# Designing a minibinder against flagellar protein FliT

A charged aspartate sits among the leucines and methionines of an otherwise largely oily helical surface on flagellar protein FliT from Chloroflexota. This surface is the site for a 68-residue minibinder. Structures and binding outcomes here are all computed, with no experiment behind them.

Target sequence: MTDLGTLRQHQLLTRLLGLARRQGEALRQDRLDEFLALMDLREQIITELVAIERESPPANVLPLPTIKPTGADPDVRAALRGLVRSILEQDDANEQALRAQMGAVRDAVVQLDRGAVAGRGYAATLARPQAGSAVDRQC

Starting binder: VEEEEEDELEEREEEAEEAFSAALQFLKDRGDDPPAILKVLFISWIYLRGIAEFYRLLLLLLLRRRRA

Predicted starting complex, target first:
């Protein structure tokens, strides 16, 4: 009985780790839409994990052989914790990749807004000090 | 003006980054508690999804700015 809940948690965490790694691949391939689709799949897994914690309080409501992360076999607890650690490490790497890609895009947007692209604010915003007629460009 | 909107986006991103990093580190330090572990996974998911959605909005803004 408790094996079913622990097995389910292990399966869900294993899938979550796999999804997190696929998200890393998606970022390296510049596939943000795939990254977001994988977030939807992760949401389903997290929801199931939360539901297991809430609907099957193992310690004080259910029969003896319930899943108690602290009361479970230490090897099982270590395995679950290792999966969570790996997921968090992968998420940290994915965060860093997202931030790097966002930085580049944010800079591009800022440059366009400030008229760095050949736009209406480009040379005009610099015209006063650049007024070449004021320096040596005069006719 | 347009720069105000983009400046606020940049500032929000930086503040969110610092806050999320601090929260994640704090929860990792408490990570042996099963409820805390699940909360850390949930917070990480929320944060990453928020960053990625914001990134998608930045990409859409870039595309609109280039077409306009």
């Amino acid at each position: 009985m408790t094996d079913l809940g622990t097995l389910r948690q292990h399966q869900l965490l294993t899938r979550l780790l796999g999804l997190a790694r696929r998200q890393g691949e998606a970022l390296r391939q510049d596939r943000l839409d795939e990254f977001l689709a994988l977030m939807d799949l992760r949401e389903q897994i997290i929801t199931e994990l939360v539901a297991i914690e809430r609907e099957s309080p193992p310690a004080n409501v259910l029969p003896l052989p319930t899943i108690k992360p602290t009361g479970a076999d230490p090897d099982v607890r270590a395995a679950l914790r290792g999966l969570v650690r790996s997921i968090l490490e992968q998420d940290d790497a994915n965060e860093q990749a997202l931030r790097a890609q966002m930085g580049a895009v944010r800079d591009a947007v800022v440059q366009l807004d400030r008229g760095a692209v050949a736009g209406r604010g480009y040379a005009a915003t610099l015209a006063r000090p650049q007024a070449g007629s004021a320096v040596d460009r005069q006719c | 003006v347009e720069e105000e909107e983009e400046d606020e986006l940049e500032e929000r991103e930086e503040e969110a980054e610092e806050a999320f990093s601090a929260a994640l580190q704090f929860l990792k330090d408490r990570g042996d508690d099963p409820p805390a572990i699940l909360k850390v996974l949930f917070i990480s998911w929320i944060y990453l999804r928020g960053i990625a959605e914001f990134y998608r909005l930045l990409l859409l803004l870039l595309l609109r700015r280039r077409r306009a």

That aspartate is D91. The binder meets the site mainly with its second helix, where the mutations lie unless stated otherwise. Position numbers refer to the binder, while names such as D91 refer to the target unless marked as the binder's. Each step is compared with the current lead, initially the starting binder.

## E to N at position 2, I to H at position 51

The first-helix glutamate has no steady target contact, while the isoleucine rests against E95 and L98. The pair is predicted to impair binding severely, and no reliable pose emerges. Polar histidine may suit the L98 surface poorly, though neither mutation is tested alone.

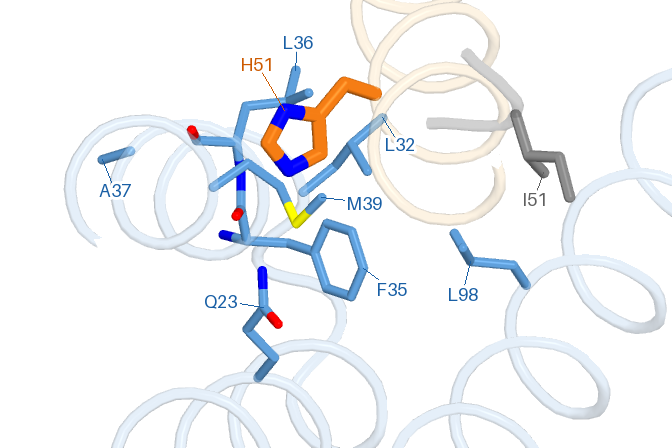
I to H at position 51, laid onto the earlier design's pose near L32, F35, L36 and L98, with the old side chain gray, the new one orange and target residues blue. Throughout, dashed lines are the polar contacts of just the one model drawn; a bond that most other predictions lack is treated as absent in the text.

## E to D at position 17, L to M at position 59, R to D at position 65

The first-helix glutamate makes no lasting contact, the leucine touches L32 and V105, and the arginine pairs with D113. Predicted affinity is badly compromised, again without a dependable pose. Aspartate could repel D113, but the three effects cannot be separated.

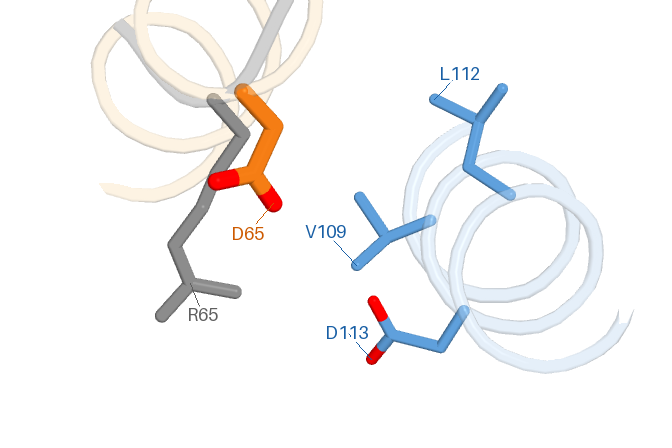
R to D at position 65, with V109, L112 and D113.

## I to L at position 51, L to R at position 59

The isoleucine lies against E95 and L98, and the leucine against L32 and V105. In silico, affinity improves, and this variant becomes the current lead. The new leucine meets L98 and M102, while arginine keeps L32 and forms a salt bridge with D30. Better hydrophobic fit and charge pairing may both contribute.

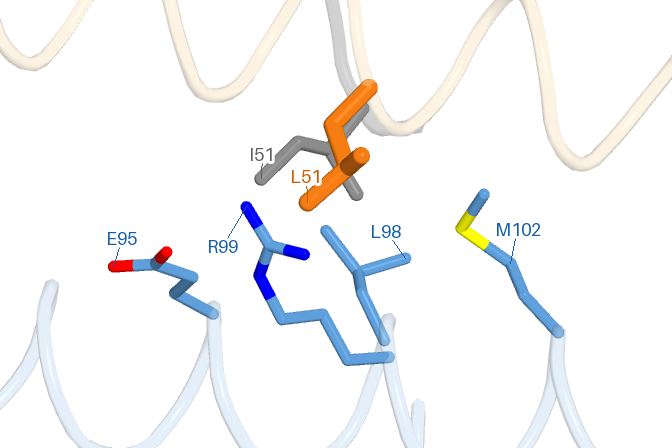
I to L at position 51, with E95, L98, R99 and M102.

## W to R at position 45

Tryptophan hydrogen-bonds to the M39 backbone and covers M39, R42, E43 and I46. Predicted affinity diminishes. Arginine gains a salt bridge with E43 but loses the backbone bond, and the binder's S44 lets go of D91. A flexible charged chain seems a poor substitute for the broad ring.

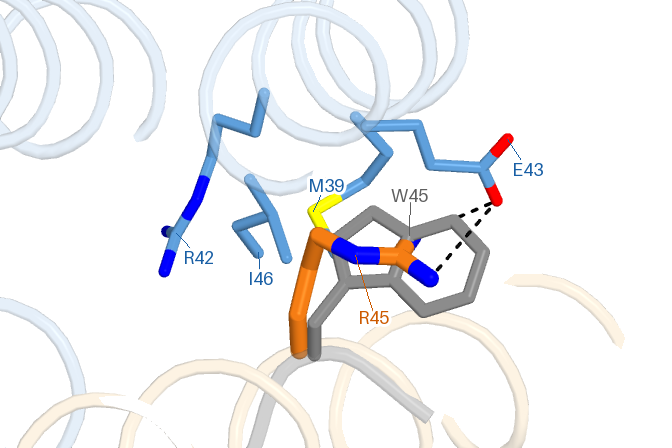
W to R at position 45, with M39, R42, E43 and I46.

## F to R at position 42

Phenylalanine only grazes I46. With arginine, the target is expected to be held about equally tightly, so the lead stays. The new side chain finds no steady partner, suggesting a peripheral position.

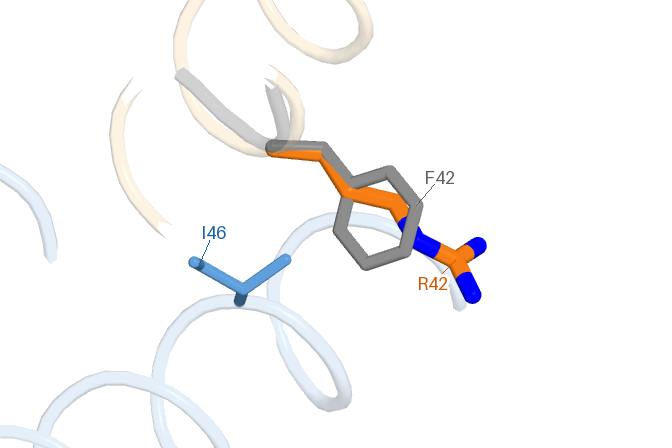
F to R at position 42, with I46.

## L to F at positions 38 and 51

Leucine at 38 touches L49, V50 and E53, and leucine at 51 touches L98 and M102. The variant is predicted to bind worse. The ring at 38 trades V50 for Q9, the ring at 51 leaves L98 for E95 and R99, and the binder's Y47 loses its hydrogen bond to R99. Either ring may be too bulky.

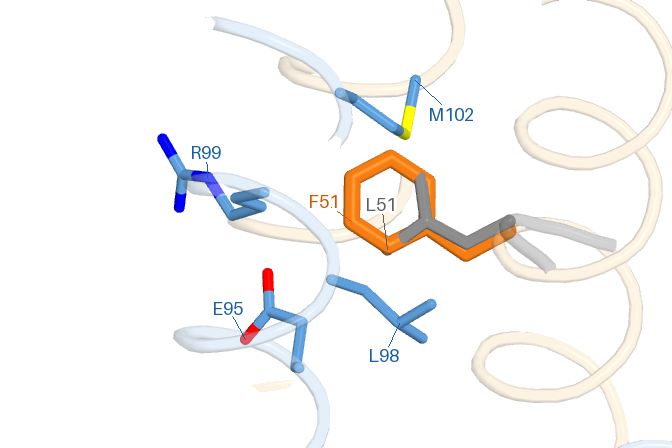
L to F at position 51, with E95, L98, R99 and M102.

## E to L at position 53, R to W at position 59, R to E at position 65

Glutamate touches L36, arginine at 59 engages D30 and L32, and arginine at 65 lies along V109 and L112 and pairs with D113. Together, the mutations greatly impair modelled binding. Leucine keeps L36, but tryptophan touches only V105, and the new glutamate sits near the like-charged D113. Lost salt bridges and added repulsion plausibly combine.

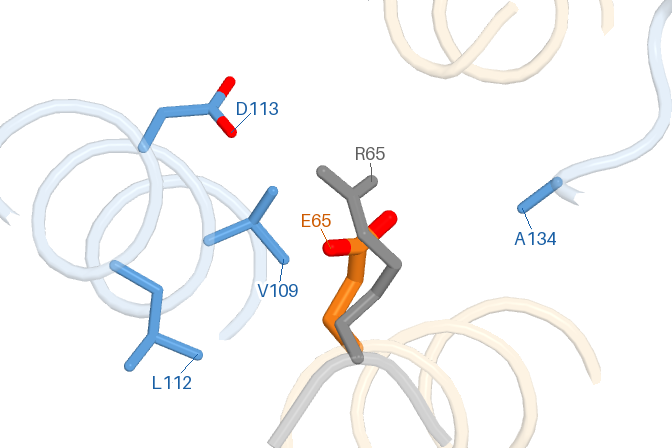
R to E at position 65, with V109, L112 and D113.

## R to M at position 59

Arginine pairs with D30 and leans on L32. Predicted affinity is compromised. Methionine gives up both for V105, as tryptophan did. This single mutation supports a real contribution from arginine, probably because it offers both a charge for D30 and a hydrocarbon stem for L32.

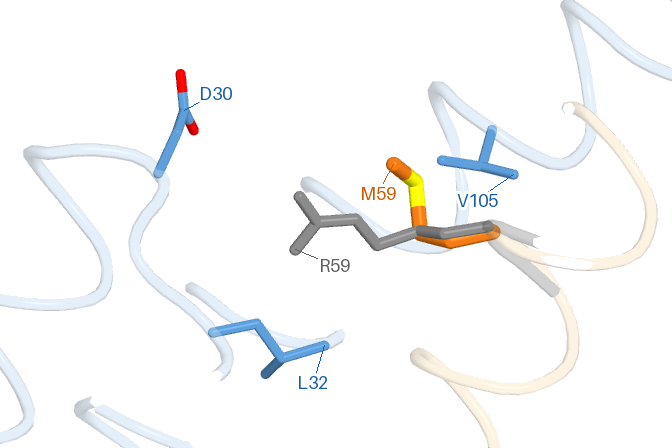
R to M at position 59, with D30, L32 and V105.

## F to Y at position 54

Phenylalanine rests on M102. In silico, affinity is on par with the current lead, which is kept. Tyrosine makes no steady contact, so the phenyl ring's contact with M102 appears to be worth little.

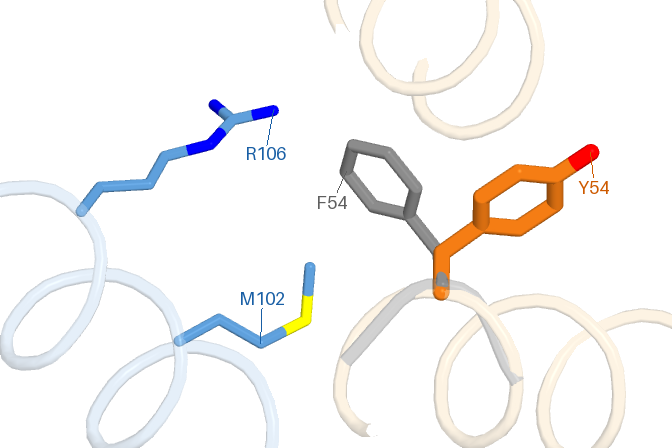
F to Y at position 54, with M102 and R106.

## F to H at position 54

The same phenylalanine, against M102, is replaced. Predicted affinity improves, making this the current lead. Histidine keeps M102, and the binder's L58 gains V105 while its A52 loses L98. The smaller ring may let the helix settle differently, though the contacts give no clear explanation.

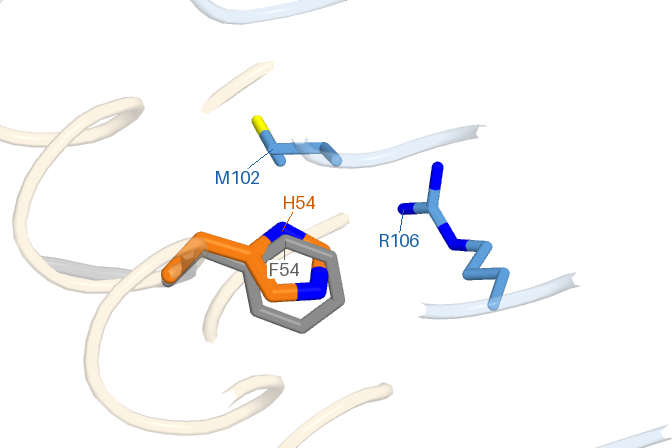
F to H at position 54, with M102 and R106.

## L to F at position 27, W to R at position 45

The first-helix leucine brushes L88, and tryptophan spans M39 to I46 with its backbone hydrogen bond. The target is expected to be held more weakly. Phenylalanine reaches V84 and L88, while arginine again trades the backbone bond for a salt bridge with E43. Given its result alone, arginine is the likelier cause.

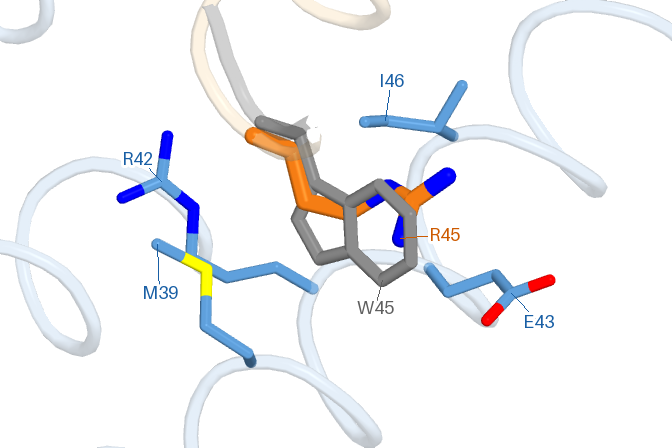
W to R at position 45, with M39, R42, E43 and I46.

## R to A at position 65

Arginine touches L112 and pairs with D113. The variant is predicted to bind about as well, and the lead stands. Alanine makes only faint contact with L112. The salt bridge thus looks dispensable, and the earlier losses with acids here may reflect repulsion or the accompanying mutations.

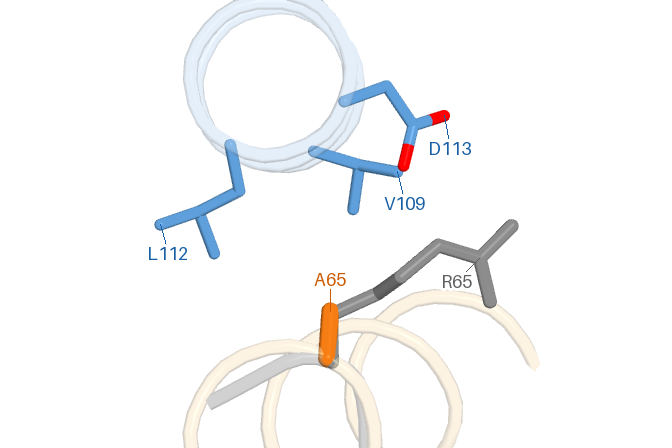
R to A at position 65, with V109, L112 and D113.

## P to M at position 34

Proline is in marginal contact with E53. The mutation does not appreciably move predicted binding and is not kept. Methionine reaches Q9 and E53, but these polar partners probably offer little hydrophobic reward.

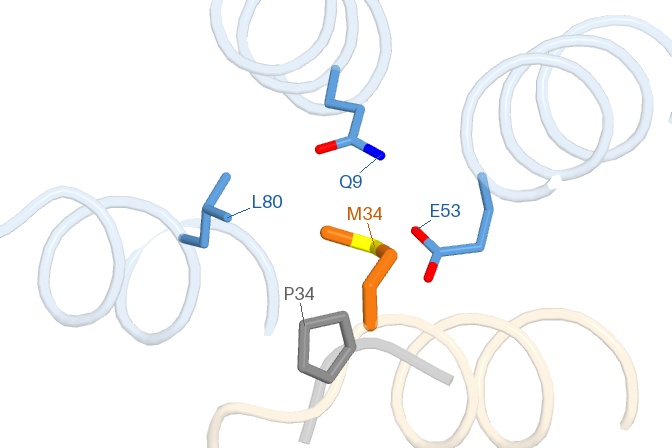
P to M at position 34, with Q9, E53 and L80.

## W to R at position 45, Y to F at position 47

Tryptophan holds the M39 backbone and nearby side chains, while tyrosine hydrogen-bonds to E95 and R99. Predicted affinity is severely compromised. Both positions lose their hydrogen bonds, and arginine forms no salt bridge this time. The drop exceeds that of earlier variants with this arginine, hinting that the tyrosine hydroxyl matters.

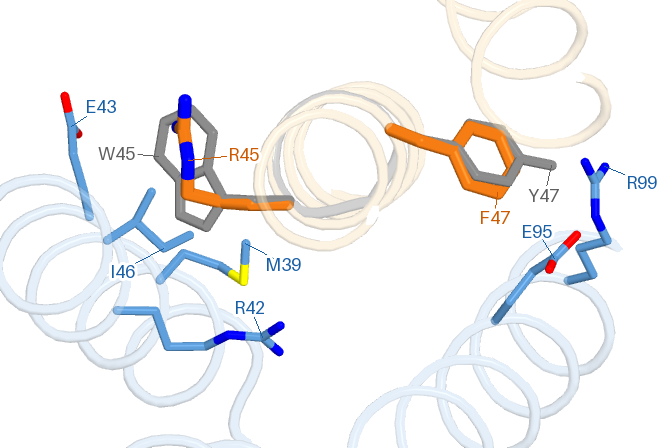
W to R at position 45 and Y to F at position 47, with M39, E43, I46, E95 and R99.

## S to Y at position 44

Serine hydrogen-bonds to D91. In silico, affinity declines. Tyrosine bonds to E95 instead, and the binder's L41 loses L16. The long side chain appears to overshoot an aspartate that a short hydroxyl reaches well.

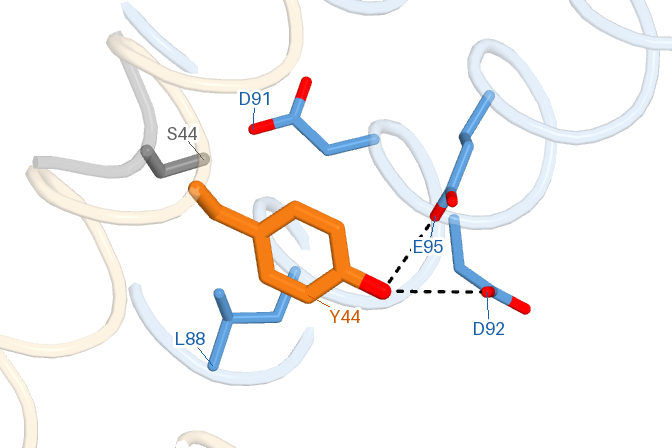
S to Y at position 44, with L88, D91, D92 and E95.

## Y to N at position 55

Tyrosine nestles among L32, L98, Q101, M102 and V105 and hydrogen-bonds to Q101. Predicted affinity is greatly diminished. Asparagine keeps the hydrogen bond but loses L98 and V105, the pose shifts, and the binder's S44 releases D91. The ring's bulk seems to anchor the helix in a way the hydrogen bond cannot.

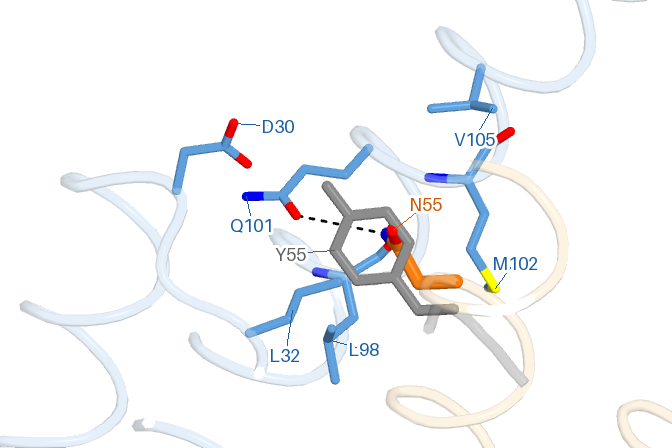
Y to N at position 55, with L32, L98, Q101, M102 and V105.

## Y to F at position 47, L to I at position 58, L to G at position 62

Tyrosine bonds to E95 and R99, leucine at 58 touches M102, V105 and R106, and leucine at 62 covers V105, A108 and V109. The target is expected to be held far more weakly. Isoleucine keeps the same partners, but phenylalanine loses the hydrogen bonds and glycine only skims V109. Either loss could matter, and glycine may also destabilize the helix.

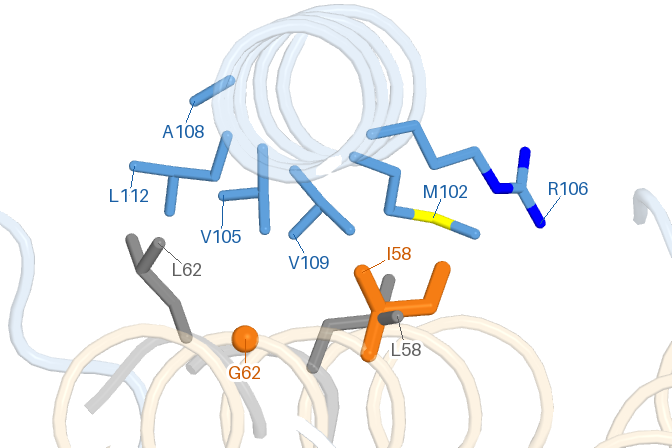
L to I at position 58 and L to G at position 62, with M102, V105, R106, A108 and V109.

## R to H at position 49

Arginine forms a salt bridge with D40. The variant is predicted to bind about as well, leaving the lead unchanged. Histidine lies against M39 instead, so either the bridge adds little or the new contact offsets its loss.

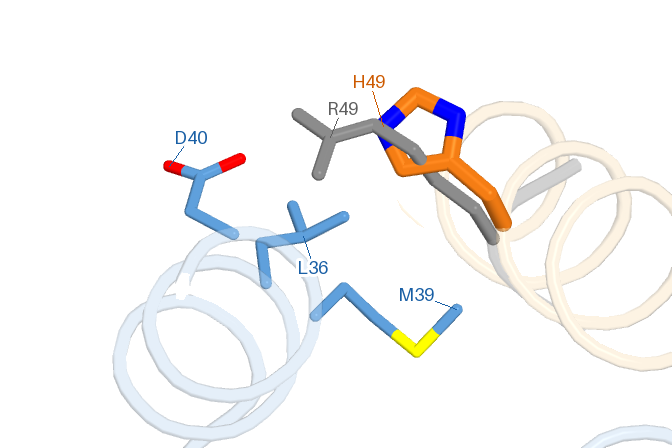
R to H at position 49, with L36, M39 and D40.

## L to F at position 27, G to P at position 31, L to I at position 38

Leucine at 27 brushes L88, the loop glycine has no steady partner, and leucine at 38 touches L49 and E53. The combination improves predicted binding and becomes the current lead. Phenylalanine covers V84 and L88, proline meets R81, and isoleucine adds V50. Fuller packing and a stiffer loop may both help, but no mutation can be credited alone.

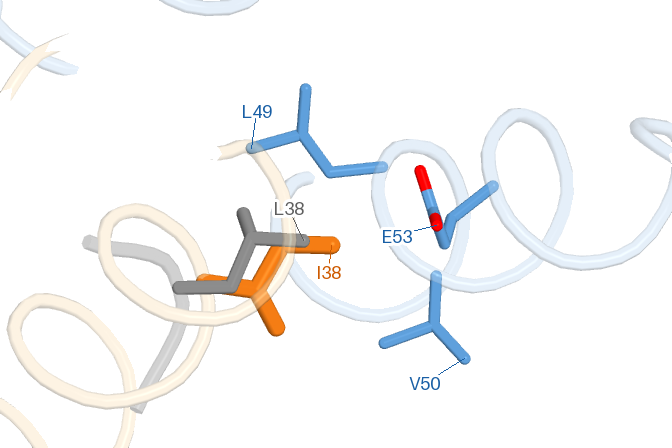
L to I at position 38, with L49, V50 and E53.

## The final design

The best design overall carries the binder's F27, P31, I38, L51, H54 and R59. Its interface is modelled with confidence, and its predicted binding is far better than the start's.

Final binder: VEEEEEDELEEREEEAEEAFSAALQFFKDRPDDPPAIIKVLFISWIYLRGLAEHYRLLRLLLLRRRRA

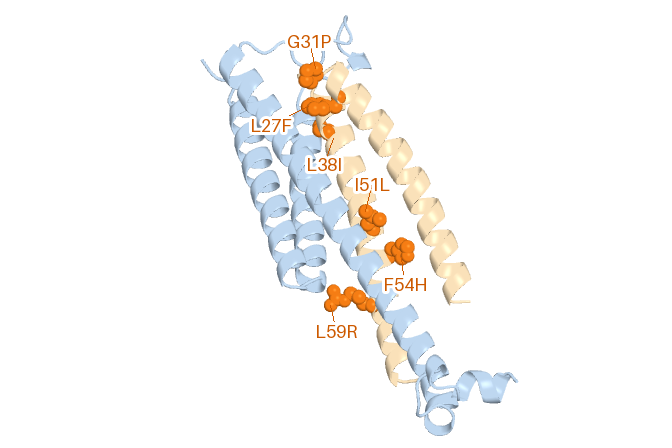
The final complex, with the target pale blue, the binder pale orange and side chains that differ from the start as orange spheres.

## What FliT wants from a binder

The predictions favor a helix anchored by large aromatics: tryptophan at 45 over M39 and I46, and tyrosine at 55 among L32, L98 and M102. They also favor serine at 44 for D91, arginine at 59 for D30, and histidine over phenylalanine or tyrosine at 54.

Evidence from combined mutations points to tyrosine at 47 for E95 and R99, medium-sized aliphatic side chains at 38, 51 and 62, phenylalanine at 27 and proline at 31. Positions 34, 42, 49 and 65 each tolerate a substitution, and the salt bridges at the last two appear optional.

The models argue against replacing the aromatic anchors with arginine or asparagine, enlarging position 44, or making position 59 hydrophobic. With less certainty, they also disfavor rings at 38 or 51, glycine at 62, and an acid at 65 facing D113.